Designing a nanobody against Cas2

The target was Cas2, a bacterial CRISPR-associated endoribonuclease. The site on it centered on a helix and the loop that follows, a surface where hydrophobic side chains sit among charged ones.

Target sequence: MARRRHLIAYDIADERRLRRVVKVMESYGERLQYSVFLCDMSPGGLARWRSEILDVIDLSVDSVVVIDVGSPGQEDLTVIGAPRTLPRSGAMIV

The binder was a nanobody of 122 residues, with this starting sequence: QVQLQESGGGLVQAGGSLRLSCAVSGSVDNIDLMGWYRQAPGKQREFVASIISNGKEQYRDSVKGRFTISRDNAKNTVYLQMNSLKPEDTAVYYCNAQFLETGGGPSLKDYWGQGTQVTVSS

Predicted starting complex, target first:
């Protein structure tokens, strides 16, 4: 199944949960900003990521925003300033 | 197509109990999050309770110990048992279900019911 690129931003109210969330995010994608990741996930990957995130976060005070930006590498993404590593999607950028 | 139908709302005196139900219909196999939110007049919608597919429950602090969420997977139905009700619990209660839709391209789907009124008189 084709992977889709997801922009994922989060706001986690507790430091222990935050560290756990970051660990999950690092296994699924690349950090763009302190609390923003870009993740290329297949259907199975998305399901697994969601299961792991729901097990960690506290829905009463934490939030996770997910934007499906389509096929990897076809989004209009610009980085101003310090370069960022993007997930491998055909065009590799440091 | 997926539809959510709430039931069980009504008028109750303070200290009383109500049990809300939310039935999910349609071709849905992978509901991994179900929950309840509420909105009182002039206020923002707020989280009340949730249950995920592994059985983990979460509650808004103000309802802990009084409300219990549960799920019947065979019926694709979530319940909210509301005990020791207070006038502050008066609101429209909304059911929410999230799941991964399969076929063509996976995506997270977020469905809401139409709401059921709960009114707690003093």
């Amino acid at each position: 199944m084709a992977r889709r690129r997801h922009l994922i931003a989060y706001d986690i109210a507790d430091e222990r949960r935050l560290r756990r969330v970051v660990k999950v995010m690092e296994s699924y994608g690349e950090r763009l900003q302190y609390s923003v990741f870009l993740c290329d996930m297949s259907p199975g990957g998305l399901a697994r990521w969601r299961s792991e995130i729901l097990d960690v976060i506290d829905l009463s005070v934490d939030s996770v925003v997910v934007i499906d930006v389509g096929s990897p590498g076809q989004e209009d993404l610009t980085v101003i300033g310090a370069p960022r590593t993007l997930p491998r999607s055909g065009a590799m950028i440091v | 197509q997926v539809q959510l139908q709430e039931s069980g709302g009504g008028l109750v005196q303070a200290g009383g109990s109500l049990r809300l139900s939310c039935a999910v219909s349609g071709s849905v196999d992978n509901i991994d999050l179900m929950g309840w939110y509420r909105q009182a007049p002039g206020k923002q919608r707020e989280f009340v309770a949730s249950i995920i597919s592994n059985g983990k429950e979460q509650y808004r602090d103000s309802v802990k110990g009084r409300f219990t969420i549960s799920r019947d997977n065979a019926k694709n139905t979530v319940y909210l048992q509301m005990n020791s009700l207070k006038p502050e619990d008066t609101a429209v209660y909304y059911c929410n279900a999230q799941f991964l839709e399969t076929g063509g391209g996976p995506s997270l789907k977020d469905y809401w019911g139409q709401g059921t009124q709960v009114t707690v008189s003093s």

Residues are numbered sequentially along each chain, rather than by an antibody scheme. The binding effects described here, like the structures behind them, are computed estimates that only experiments could confirm.

At the start, the target's helix residue R50 formed a salt bridge with the binder's D32 in CDR1, made a hydrogen bond with Q98 in CDR3, and lay against L108. The binder's L33, F47 and I52 together covered target L54, L59 and S60, while K56 and Q58 in CDR2 hydrogen-bonded to the target backbone. Each candidate was made by adding mutations to the running best and was compared with it.

1. The first candidate combined K56Y in CDR2 with P106L in CDR3, a pair expected to hurt binding badly. Binder K56 had made a hydrogen bond to the backbone of target D55, and P106 had rested against target P43. The mutant could not be placed reliably on Cas2, so its new contacts were unknown. Losing the lysine's bond may have mattered, but neither mutation could be blamed alone.

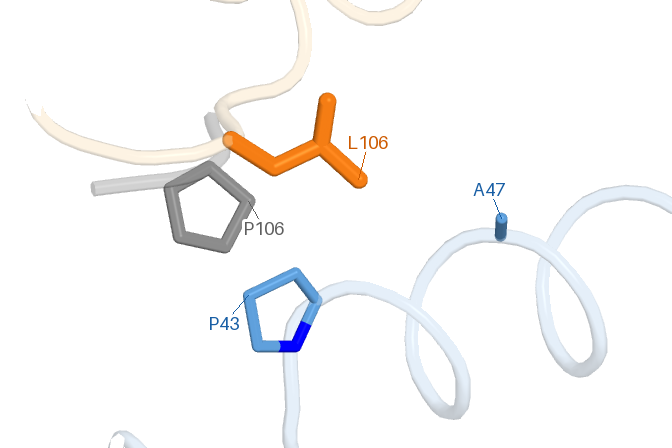
P106L near target P43 and A47, with the old side chain in gray, the new one in orange and target residues in blue. Each close-up shows one of several predicted models, with close polar atoms joined by dashes; the discussion ignores those that don't recur across predictions.

2. P106Y, made alone in CDR3, is expected to leave binding about the same. Tyrosine lay against target P43 just as proline had, so the larger ring and its hydroxyl found no additional steady partner. The starting design remained the running best.

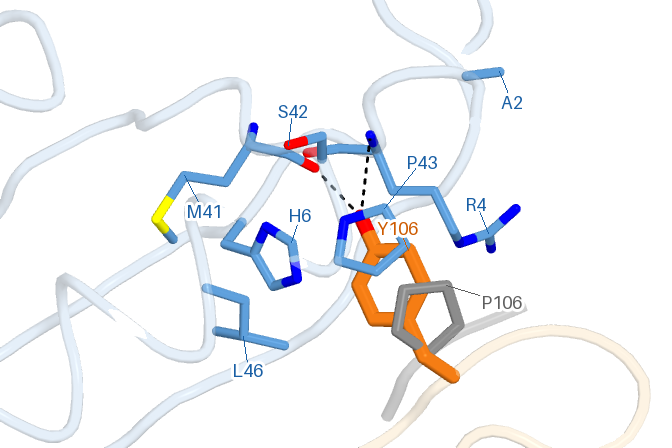
P106Y with nearby target residues, including R4, H6, P43 and L46.

3. Next came P106F, which is expected to make little difference. Phenylalanine kept the contact with target P43 and also reached M1. Chain ends are often mobile, which may be why touching the target's first residue brought no clear benefit. The mutation was not kept.

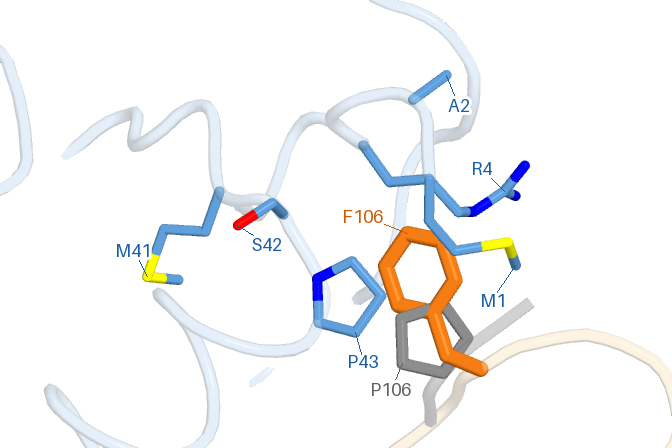
P106F among target M1, A2, R4, M41, S42 and P43.

4. Pairing D32N in CDR1 with P106H in CDR3 is expected to hurt severely. No dependable model of the complex emerged. Asparagine resembles aspartate in shape but lacks its charge, so it could not preserve the salt bridge to target R50. That loss was a plausible cause, although the histidine replacing proline beside target P43 may also have contributed.

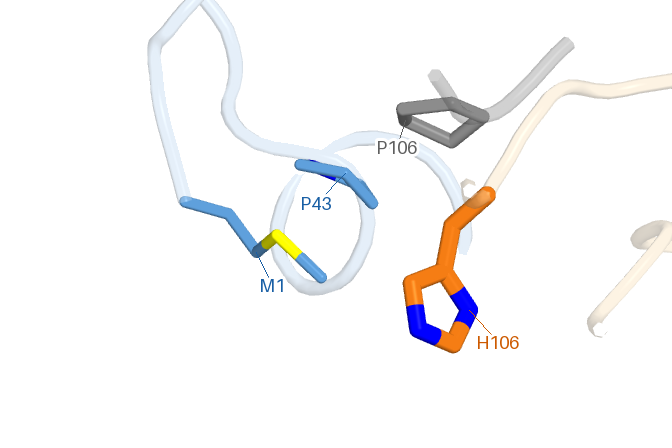
P106H beside target M1 and P43.

5. L33F in CDR1 and L100Y in CDR3 turned two leucines into aromatics, and together they are expected to hurt a great deal. Binder L33 had nestled against target L54 and L59, and L100 against target L46 and A47. The candidate had no convincing bound position. One or both rings may have been too bulky for spaces that leucine already filled.

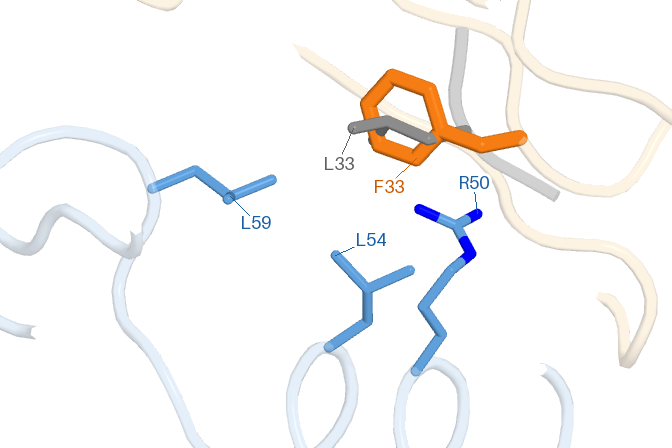
L33F with target R50, L54 and L59.

6. The CDR2 mutation Y59F is expected neither to help nor to hurt appreciably. The binder's tyrosine had only grazed target S60, and phenylalanine made no lasting contact. The hydroxyl appeared to matter little at this edge of the interface, and the running best stayed as it was.

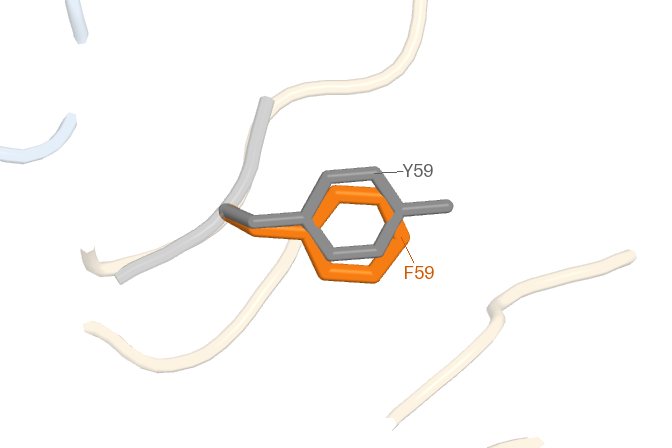
Y59F on the binder, with no target residue close enough to be drawn.

7. Two prolines, L33P in CDR1 and L100P in CDR3, are expected to hurt. The leucines had covered hydrophobic patches at target L54 and L59 and at L46 and A47, and without them the binder's placement was uncertain. Proline has less reach than leucine and restricts the backbone, so either lost packing or altered loop shapes could have been responsible.

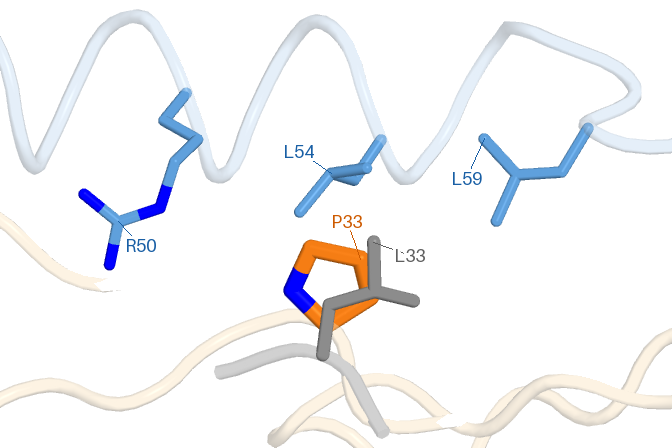
L33P near target R50, L54 and L59.

8. With P106I in CDR3, binding is expected to stay essentially unchanged. Isoleucine took over proline's contact with target P43 and added no other. Three different single replacements had now performed much like proline, suggesting that this position was tolerant in the starting design but had little to offer. Proline stayed.

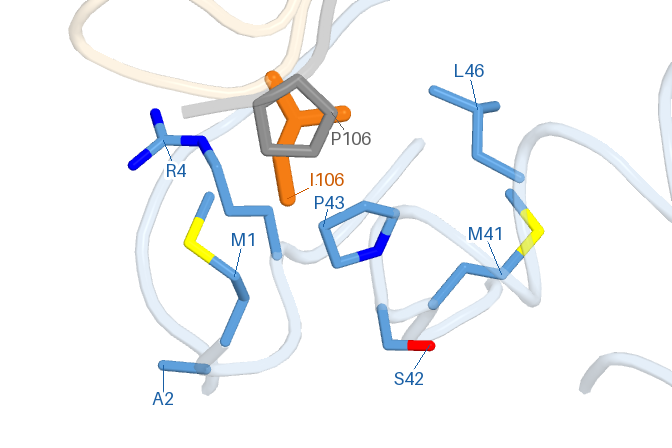
P106I with surrounding target residues, including M1, R4, P43 and L46.

9. T102F, also in CDR3, is expected to help. Threonine had made no stable contact with Cas2, whereas phenylalanine settled against target P43. Aromatic faces often pair well with proline rings, which may explain the gain. Neighboring contacts shifted too: binder P106 left target P43 for D68, and binder L100 added a contact with target R50. This candidate became the running best.

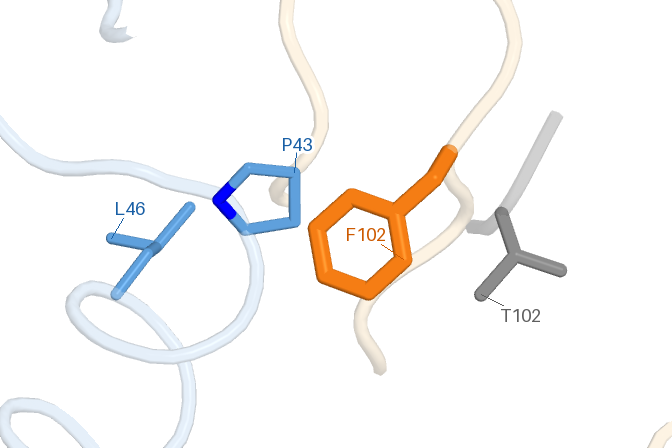
T102F beside target P43 and L46.

10. Adding N54D in CDR2 and L108R in CDR3 is expected to hurt heavily. Binder N54 had brushed target D55, while L108 had lain against target R50 and V66. The new complex could not be modelled with confidence. Each mutation put a charge near a like charge on the target, so repulsion was a reasonable suspect at both positions, as was the loss of leucine's hydrophobic packing.

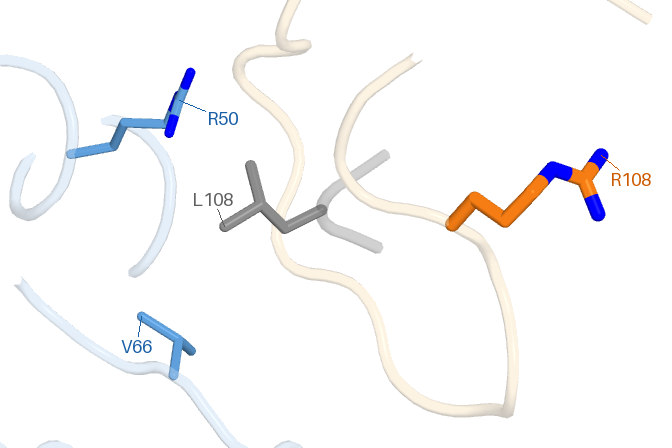
L108R laid onto the earlier design's pose, with target R50 and V66.

11. This candidate carried Q58M in CDR2 and L100V in CDR3, and it is expected to hurt binding greatly. Binder Q58 had hydrogen-bonded to the backbone of target I57 and L59, and L100 had spanned target L46, A47 and R50. No trustworthy arrangement was found for the mutant. Methionine lacks glutamine's amide and valine is shorter than leucine, so either could have weakened the predicted interface.

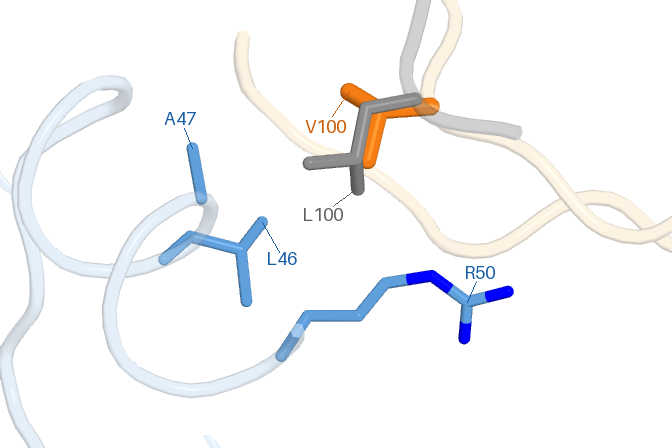
L100V overlaid on the earlier design's pose, near target L46, A47 and R50.

12. Together, N54S in CDR2 and L108M in CDR3 are expected to help. Serine only skimmed target D55, as asparagine had. Methionine kept the contact with target V66 and traded R50 for W49, while binder K56 gained a hydrogen bond to the backbone of target I57. A flexible, sulfur-containing chain often fits well against tryptophan, but the two mutations were not tested separately. Both joined T102F in the running best.

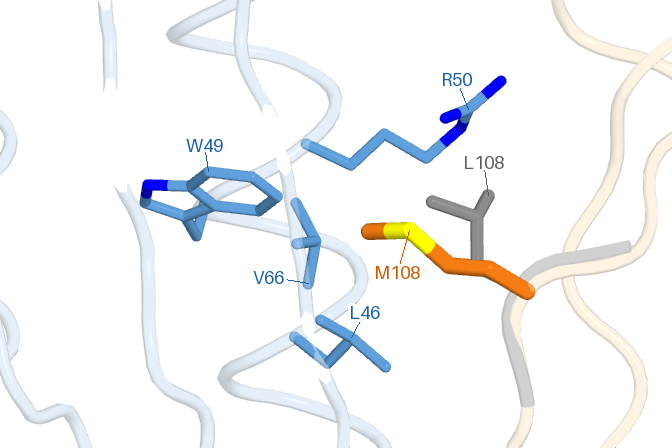
L108M among target L46, W49, R50 and V66.

13. F102Y added a single hydroxyl to CDR3 and is expected to hurt. The ring still met target P43, but binder P106 lost its contact with target D68. The contacts explained little beyond that. Possibly the polar group was costly to accommodate beside a hydrophobic patch without a bonding partner. Phenylalanine was retained.

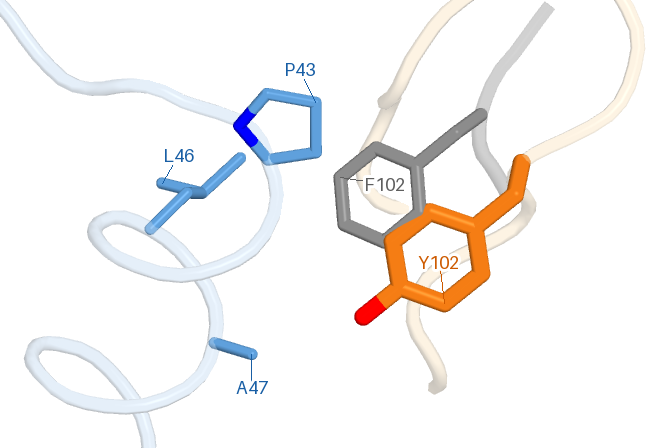
F102Y next to target P43, L46 and A47.

14. The combination of S54A in CDR2 and F99S in CDR3 is expected to hurt sharply. The old side chains had made only glancing contact with target D55 and R50, respectively, and neither replacement touched Cas2 consistently. Elsewhere, binder K56 gained a salt bridge to target D55 but lost its bond to I57, and packing was gained at target L46 and R50 but lost at D58 and D68. These mixed changes did not explain so large a decline. Perhaps F99 had supported the shape of CDR3.

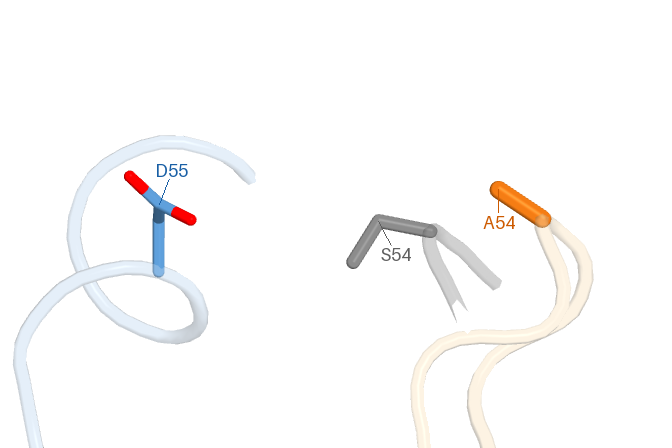
S54A beside target D55.

15. Q58H in CDR2 came with P106F in CDR3, and the pair is expected to hurt. Histidine kept the hydrogen bond to the backbone of target I57 and lay against D58 and L59, but lost the bond to L59. Phenylalanine touched target R4, P43 and L46 in place of D68. Binder S50 also reached target L59, while K56 lost its bond to I57. The added packing apparently failed to make up for what was disturbed, and neither mutation was kept.

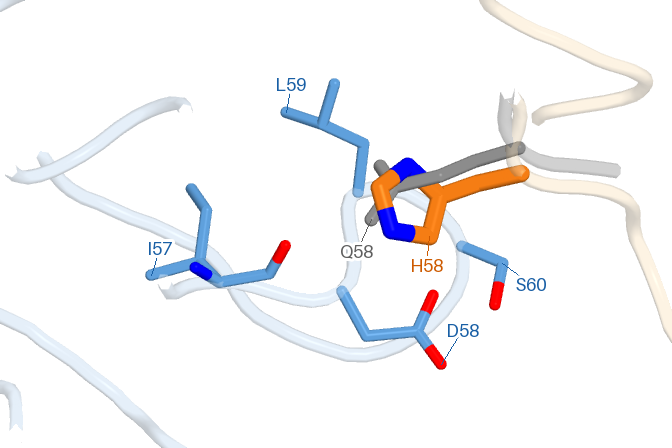
Q58H along target I57, D58, L59 and S60.

16. On its own, Q98L in CDR3 is expected to hurt badly. Glutamine had hydrogen-bonded to target R50, whereas leucine could only press against R50 and L54. Binder M108 gained contact with R50, but three links to the target loop disappeared: binder L33 with L59, K56 with I57, and Q58 with D58. This single mutation suggested that the polar bond to R50 helped position the wider interface.

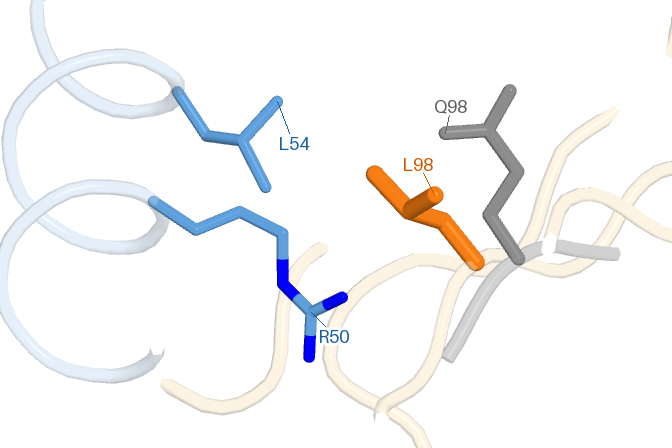
Q98L with target R50 and L54.

17. Two aromatics, Q58F in CDR2 and S107W in CDR3, are expected to help. Serine had scarcely reached target L46 and D68, but tryptophan spread across M1, R4, S42, P43 and L46. Its neighbor M108 added contacts with target L46 and R50. F58 lay against target D58 and L59, giving up glutamine's backbone hydrogen bonds, and binder K56 lost its backbone bonds too. Broader packing may have outweighed those losses, though each mutation's share was unknown. Both entered the running best.

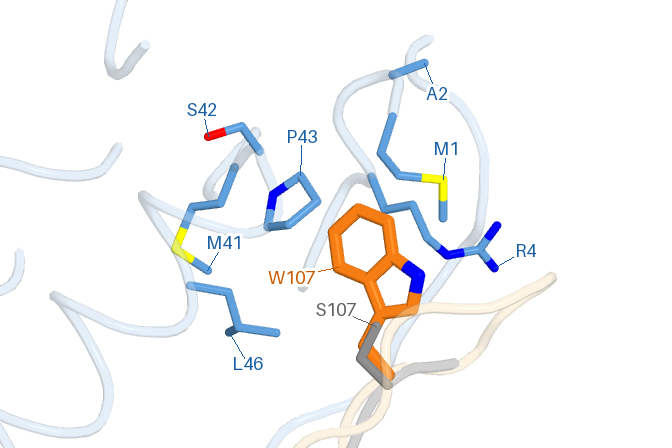
S107W with nearby target residues, including M1, R4, S42, P43 and L46.

18. Shortening a CDR3 side chain with M108T is expected to hurt. Methionine had reached target L46, W49, R50 and V66, while threonine made only faint contact with L46 and R50. Binder L33 also lost touch with target L59. Threonine was probably too short and polar for this largely hydrophobic patch, so methionine stayed.

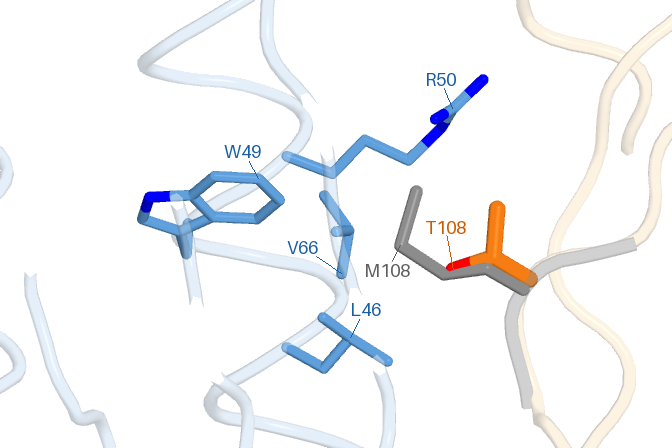
M108T among target L46, W49, R50 and V66.

The best design overall was candidate 17, which carried N54S, Q58F, T102F, S107W and L108M. Together these mutations are expected to help greatly relative to the start, and the interface was predicted with confidence.

Final sequence: QVQLQESGGGLVQAGGSLRLSCAVSGSVDNIDLMGWYRQAPGKQREFVASIISSGKEFYRDSVKGRFTISRDNAKNTVYLQMNSLKPEDTAVYYCNAQFLEFGGGPWMKDYWGQGTQVTVSS

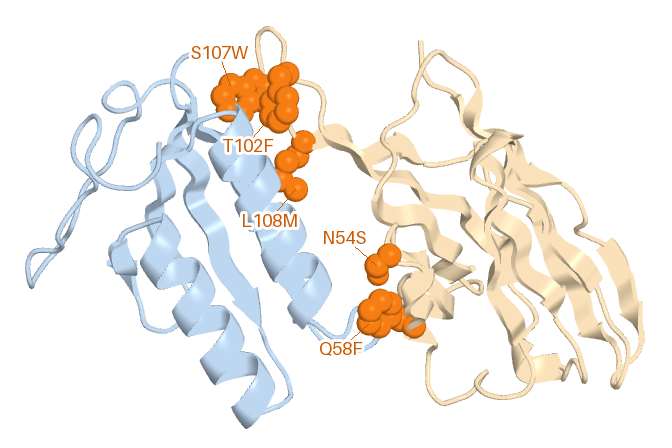
The whole final complex, with the target in pale blue, the binder in pale orange and side chains that differ from the start as orange spheres.

For this face of Cas2, the predictions favored polar partners for target R50, surrounded by hydrophobic packing. Binder D32 supplied a negative charge and Q98 a hydrogen bond, with the more direct evidence for Q98. In CDR3, the preferred design had leucine at 100 against the helix, phenylalanine at 102 against target P43, a broad tryptophan at 107 and a long, flexible methionine at 108 reaching target W49 and V66. Binder L33, F47, I52 and F58 covered target L54 and the following loop, although F47 and I52 were never varied, and S54, F58, W107 and M108 each arrived as half of a pair.

The predictions argued against replacing the amide at binder position 98 with leucine, adding a hydroxyl to the ring at 102, or putting a short polar residue at 108. Paired mutations gave less direct warnings against neutralizing D32, replacing L33, K56, F99 or L100, and placing like charges near target R50 and D55. Single changes at binder positions 59 and 106 offered little, whereas every favored candidate brought a hydrophobic CDR3 side chain onto target surface that its predecessor had not covered.